Biochemist: What surface of the target does this binder cover?

Structural biologist: The target is a phosphoribosylpyrophosphate synthetase from Flavobacteriales. The minibinder lays two helices across a target helix near the N-terminus, along with neighbouring strands and loops. The structures and binding effects are all computed, not measured, and may be mistaken.

Biochemist: Here is the target sequence: MNTEEPINEPINYDTVTEAMEDLRKKGYDAQFTYEEEAGCLICKSPIMQLSPEHFRIDHVYRFEGITDPGDSMILYAVSSTDNKTKGTVLNAYGVDSDPRVSKLMAQLKPRH

And here is the starting binder, our first baseline: SDRMIFREFFNLADRAFRLMSSKKAVNLMLGEINEVKDPREAAIRRQALIQADKKWKPIRAAQ

Structure prediction before any mutation:
């Protein structure tokens, strides 16, 4: 069942890309992806590492793949403890899940 | 033109969502957007990606 709200500030995003765009407008514009050779989450523009001890999770969004579990996704909004950097991490459940990303994200604490 | 940029990028995103998982498609298309230096063109590409994602969400839910 679709529970979307027709308002300017939706609580539930219809798609992961809508969520990422709204977060980008709110300052979460770094995109961290796992880099195998570095063994960590890295943003490439600007170049920086997501250091788990210096970042906190501000929000978590889940997107369910109803008939294909490989399309289920989790989106993290993260911010640095010095409040100078805000960004996102996208991972999947199931076959496309990256357990290295899950392990790293487990090291971050909620901002609350 | 802005309409041409939108159409071309939408078609690329549409093909990515058809051929791979949503996570892989989003990451691939975001990588393409991040290579664009013109902020106006990048914004148009982001909108095209959002529209392609919106198209594919109900298609995947119906499978």
């Amino acid at each position: 069942m679709n529970t979307e709200e027709p308002i300017n500030e939706p609580i539930n995003y219809d798609t992961v890309t809508e969520a990422m765009e709204d977060l980008r407008k709110k300052g979460y514009d770094a995109q961290f992806t796992y880099e195998e050779e570095a063994g960590c989450l890295i943003c490439k523009s600007p170049i920086m590492q997501l250091s788990p001890e210096h970042f906190r999770i501000d929000h978590v969004y889940r997107f369910e793949g109803i008939t294909d579990p490989g399309d289920s996704m989790i989106l993290y909004a993260v911010s640095s403890t010095d409040n100078k950097t805000k960004g996102t991490v996208l991972n999947a459940y199931g076959v496309d899940s990256d357990p290295r990303v899950s392990k790293l994200m487990a090291q971050l604490k909620p901002r609350h | 033109s802005d309409r041409m940029i939108f159409r071309e990028f939408f078609n690329l995103a549409d093909r990515a969502f058809r051929l791979m998982s949503s996570k892989k498609a989003v990451n691939l298309m975001l990588g393409e957007i991040n290579e664009v230096k013109d902020p106006r063109e990048a914004a148009i590409r982001r909108q095209a990606l959002i529209q392609a994602d919106k198209k594919w969400k109900p298609i995947r839910a119906a499978q």

What is K57F predicted to do to the binder's affinity?

Structural biologist: It lowers it. Lys57, on the binder's third helix, lies against the target's Asp14 and Thr15 and hydrogen-bonds to the Asp14 backbone. Phenylalanine cannot make that bond and rests against target Asp71 instead. The binder shifts, and its Arg60 loses both a backbone hydrogen bond to Thr67 and a salt bridge to Asp71. The lysine probably helps position this end of the helix.

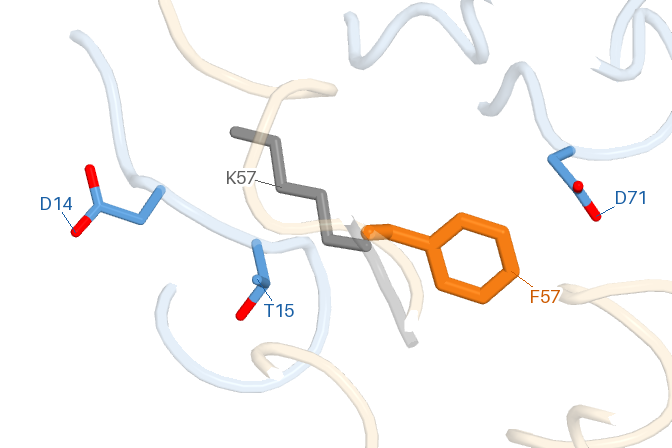
K57F with target Asp14, Thr15 and Asp71, showing the old side chain in gray, the new one in orange and target residues in blue. The close-ups each come from a single predicted structure, whose polar contacts are dashed; only those that persist from model to model count as bonds in the text.

Biochemist: Does R46M improve predicted binding?

Structural biologist: No, it makes it far worse. Arg46, earlier in the same helix, forms a salt bridge with target Glu21 and leans on target Arg24 despite their like charges. Methionine is long but uncharged, and the variant has no reliably modelled placement on the target. I infer that the bridge outweighs the nearby repulsion.

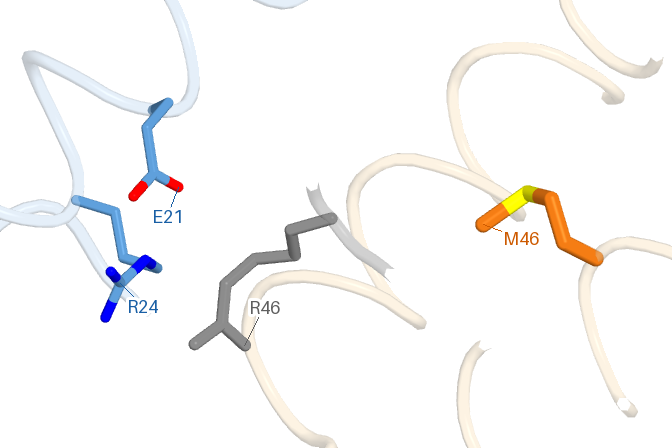
R46M overlaid on the baseline pose, with target Glu21 and Arg24.

Biochemist: Is my colleague right that the S21G variant should bind more poorly than the baseline?

Structural biologist: Yes, that is the prediction. Ser21, in the loop before the binder's second helix, hydrogen-bonds to target Asp96. Glycine has no hydroxyl and only grazes Asp71. The binder moves, its Lys23 loses contact with Met73 and the Asp96 backbone, and its Lys24 loses a salt bridge to Asp96. The serine seems to steady a whole cluster of interactions.

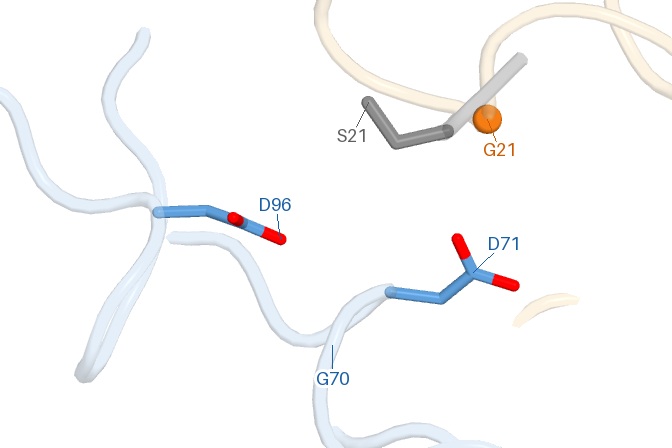
S21G with target Gly70, Asp71 and Asp96.

Biochemist: Is the binder expected to bind better with D53K?

Structural biologist: No, much worse. Asp53, on the third helix, nestles against target Thr15 and Thr17, hydrogen-bonding to both the backbone and side chain of Thr17. A short carboxylate suits those groups near the start of a helix. Lysine is longer and cannot accept hydrogen bonds, which may be why no dependable complex emerges.

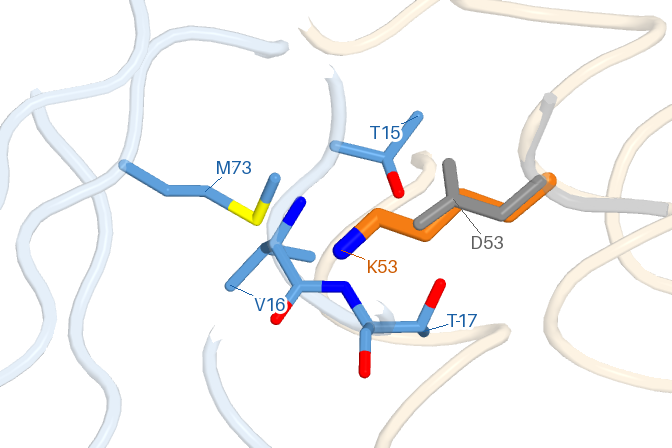
D53K overlaid on the baseline pose, with target Thr15, Val16, Thr17 and Met73.

Biochemist: What does Q63H do to predicted affinity?

Structural biologist: Nothing meaningful, so the baseline stays. Gln63, the binder's C-terminal residue, has a backbone hydrogen bond with target Thr67. Histidine simply rests against that threonine. Trading one light contact for another at the chain's end appears to matter little.

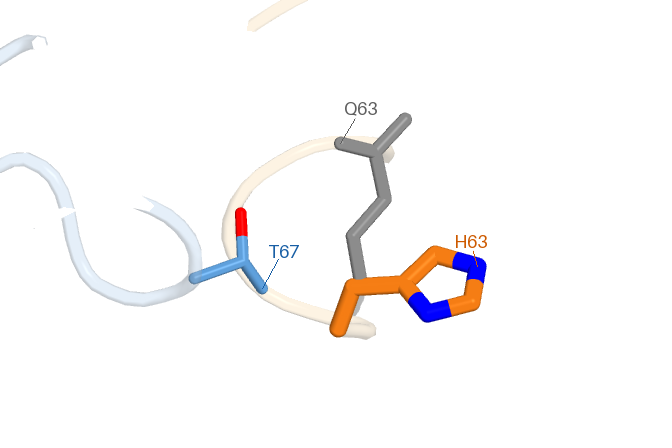
Q63H with target Thr67.

Biochemist: Does D53P improve binding in the model?

Structural biologist: No, it makes it far worse. Proline removes the carboxylate that bonds to target Thr17, and again the binder has no convincing placement. Proline can also distort a helix, but since lysine fares badly here too, the missing hydrogen bonds are the likelier common cause.

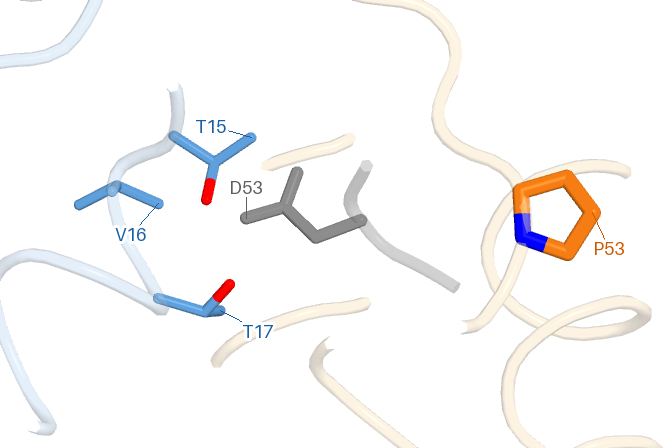
D53P overlaid on the baseline pose, with target Thr15, Val16 and Thr17.

Biochemist: My colleague expects D53Y to bind more poorly than the baseline. What is your opinion?

Structural biologist: The prediction agrees, by a wide margin. Tyrosine touches more of the target, adding Val16 and Met73 to Thr15 and Thr17, but makes neither hydrogen bond to Thr17. Binder Lys23 also loses Met73, and Lys57 comes away from Asp14 and Thr15. Extra bulk apparently cannot replace the aspartate's precise polar fit.

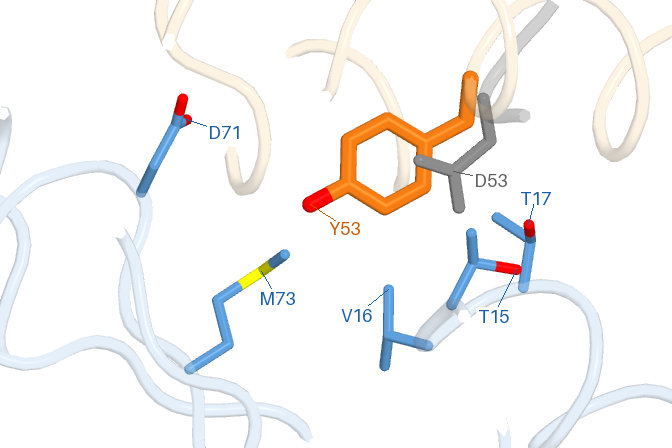
D53Y with target Thr15, Val16, Thr17, Asp71 and Met73.

Biochemist: Does the binder bind better with S22L?

Structural biologist: Yes, it is predicted to. Ser22, at the start of the second helix, hydrogen-bonds to target Asp71 through backbone and side chain, and touches Met73. Leucine gives up both bonds, and binder Arg60 loses its salt bridge to Asp71, yet the contact with Met73 remains. A larger nonpolar side chain against methionine plausibly repays those losses. S22L joins the baseline.

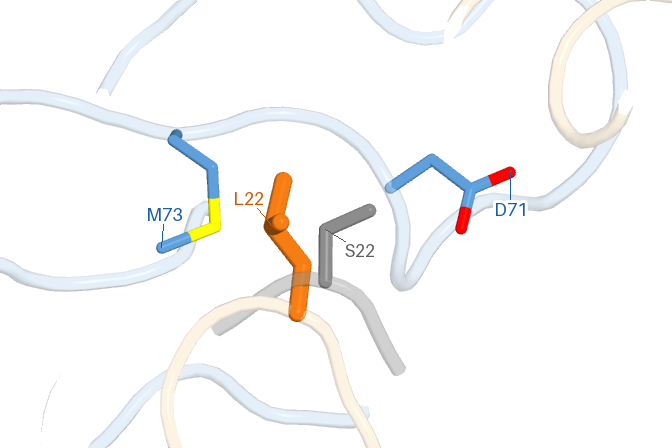
S22L with target Asp71 and Met73.

Biochemist: What does K54M do to affinity on that new baseline?

Structural biologist: It lowers the predicted affinity. Lys54, on the third helix, lies along target Glu18 and forms a salt bridge with it. Methionine keeps the contact but not the charge pairing, and a new contact between binder Ser21 and target Asp96 does not compensate. The charge is probably what counts here.

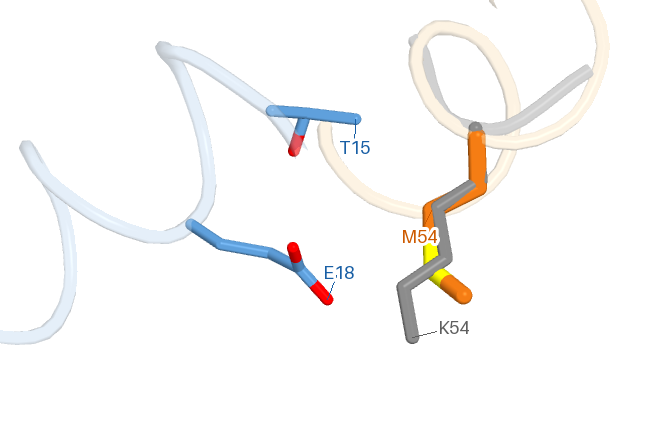
K54M with target Thr15 and Glu18.

Biochemist: Does R60E improve predicted binding?

Structural biologist: No, it makes it much worse. Arg60, near the end of the third helix, still touches target Asp71 in this baseline and has a backbone hydrogen bond with Thr67. Glutamate keeps no consistent contact with the target. The salt bridge is already gone, so I suspect the cost comes partly from bringing negative charge toward an acidic surface.

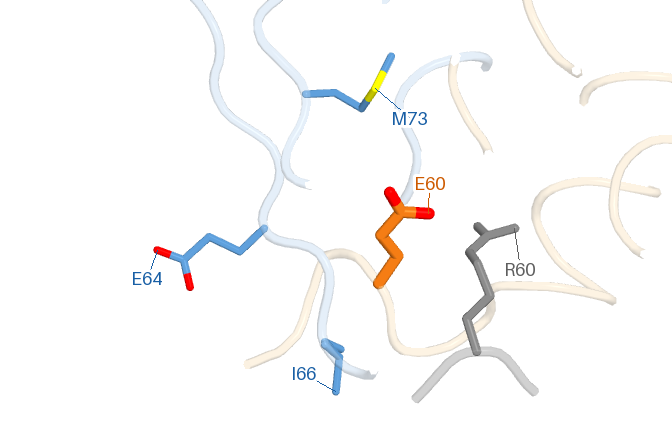
R60E with the baseline binder overlaid on the variant's pose, alongside target Glu64, Ile66 and Met73.

Biochemist: Is it true, as my colleague thinks, that K23F should bind more poorly than the baseline?

Structural biologist: No, it is predicted to bind more strongly. Lys23, on the second helix, touches target Met73 and Asn91 and hydrogen-bonds to the Asp96 backbone. Phenylalanine loses that bond but spreads across Met73, Leu90, Asn91, Ala92 and Asp96. This partly hydrophobic patch seems to suit a broad ring, even though binder Val26 loses Leu90 and Arg60 loses Asp71. K23F is carried forward with S22L.

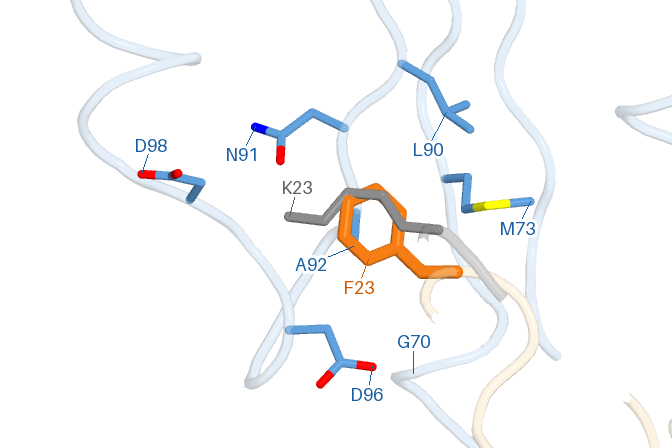
K23F with target residues including Met73, Leu90, Asn91, Ala92 and Asp96.

Biochemist: Is binding expected to be better with L30S?

Structural biologist: No, far worse. Leu30, further along the second helix, sits against target Met20. Serine is small and polar, and only brushes Met20 and Gln31. Losing that hydrophobic fit probably leaves a gap, so a single modest-looking contact can carry considerable weight.

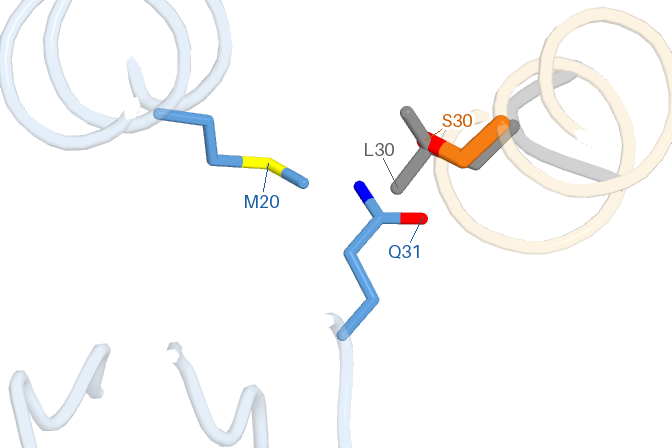
L30S with target Met20 and Gln31.

Biochemist: What does N27M do to the computed affinity?

Structural biologist: It raises it. Asn27, one helical turn beyond binder Phe23, hardly reaches target Leu90. Methionine is longer and nonpolar, and settles against that leucine. It likely extends the hydrophobic contact that Phe23 makes, and no other interaction is lost. N27M becomes part of the baseline.

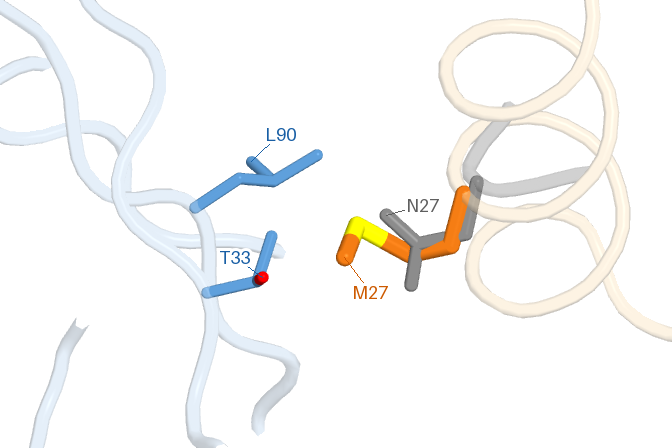
N27M with target Thr33 and Leu90.

Biochemist: Does F23L improve binding in the model?

Structural biologist: No, it makes it worse. Leucine still meets target Met73, Leu90, Asn91 and Ala92, but unlike phenylalanine it misses Asp96. Binder Lys24 also loses its contact and salt bridge with Asp96, although Val26 regains Leu90. With phenylalanine ahead of both lysine and leucine, the ring's size and shape seem to matter beyond hydrophobicity alone.

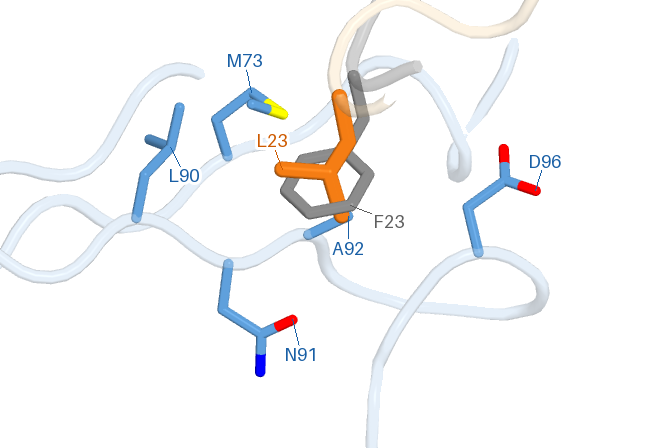
F23L with target Met73, Leu90, Asn91, Ala92 and Asp96.

Biochemist: My colleague suspects that R46W binds more poorly than the baseline. Would you agree?

Structural biologist: Yes, the prediction supports your colleague. Tryptophan removes the like-charge pairing with target Arg24 and covers Met20, Glu21 and Arg24, while binder Ile50 gains contact with Glu18. But the salt bridge to Glu21 disappears, and the added surface seems to make up only part of that loss.

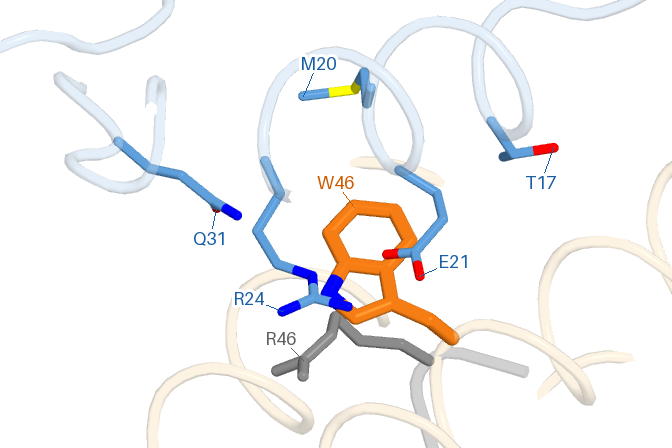
R46W with target Thr17, Met20, Glu21, Arg24 and Gln31.

Biochemist: Does the binder bind better with R46H?

Structural biologist: No, it is predicted to bind far worse. Histidine touches target Glu21 and Arg24, and binder Ile50 again gains Glu18, but this shorter, mostly neutral side chain forms no salt bridge. Methionine, tryptophan and histidine all lack arginine's firm positive charge, and all fall behind it. Tryptophan's broader coverage may explain its milder loss.

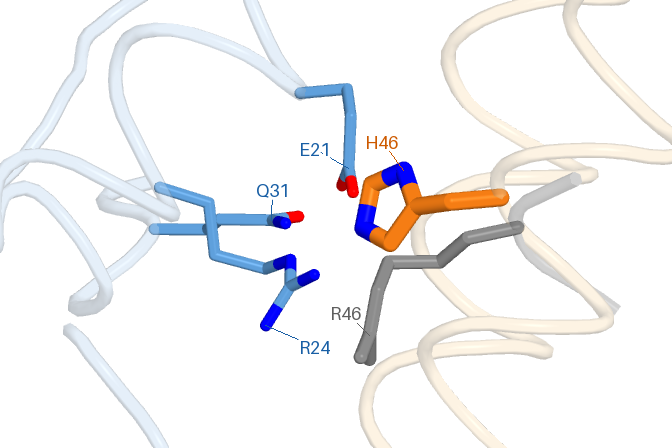
R46H with target Glu21, Arg24 and Gln31.

Biochemist: Which design comes out best overall?

Structural biologist: The one combining S22L, K23F and N27M. It is predicted to bind far better than the starting binder, with a confidently modelled interface.

Its sequence is: SDRMIFREFFNLADRAFRLMSLFKAVMLMLGEINEVKDPREAAIRRQALIQADKKWKPIRAAQ

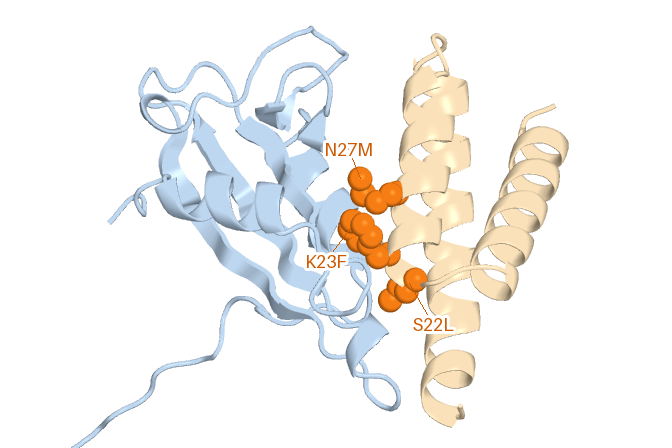
The whole final complex, with the target in pale blue, the binder in pale orange and the side chains that differ from the start as orange spheres.

Biochemist: So what does this target want from a binder?

Structural biologist: The predictions favor a hydrophobic second helix and a third helix with well-placed charges. On the binder's second helix, that means leucine at 22 against target Met73, phenylalanine at 23 across Met73, Leu90 and Ala92, methionine at 27 against Leu90, and leucine at 30 against Met20. Beside them, binder Ser21 and Lys24 hold target Asp96.

On the third helix, they favor aspartate at 53 to hydrogen-bond with target Thr17, arginine at 46 to pair with Glu21, lysine at 54 to pair with Glu18, and lysine at 57 to reach the Asp14 backbone. Position 63 tolerates either glutamine or histidine.

They argue against shrinking the side chains at binder positions 21, 23 or 30, placing an acid at 60, or trading the third helix's salt bridges and hydrogen bonds for bulk. Nonpolar substitutions are predicted to help where they face the target's Met73 and Leu90, and to hurt where they displace a partner of its helix's polar and charged groups.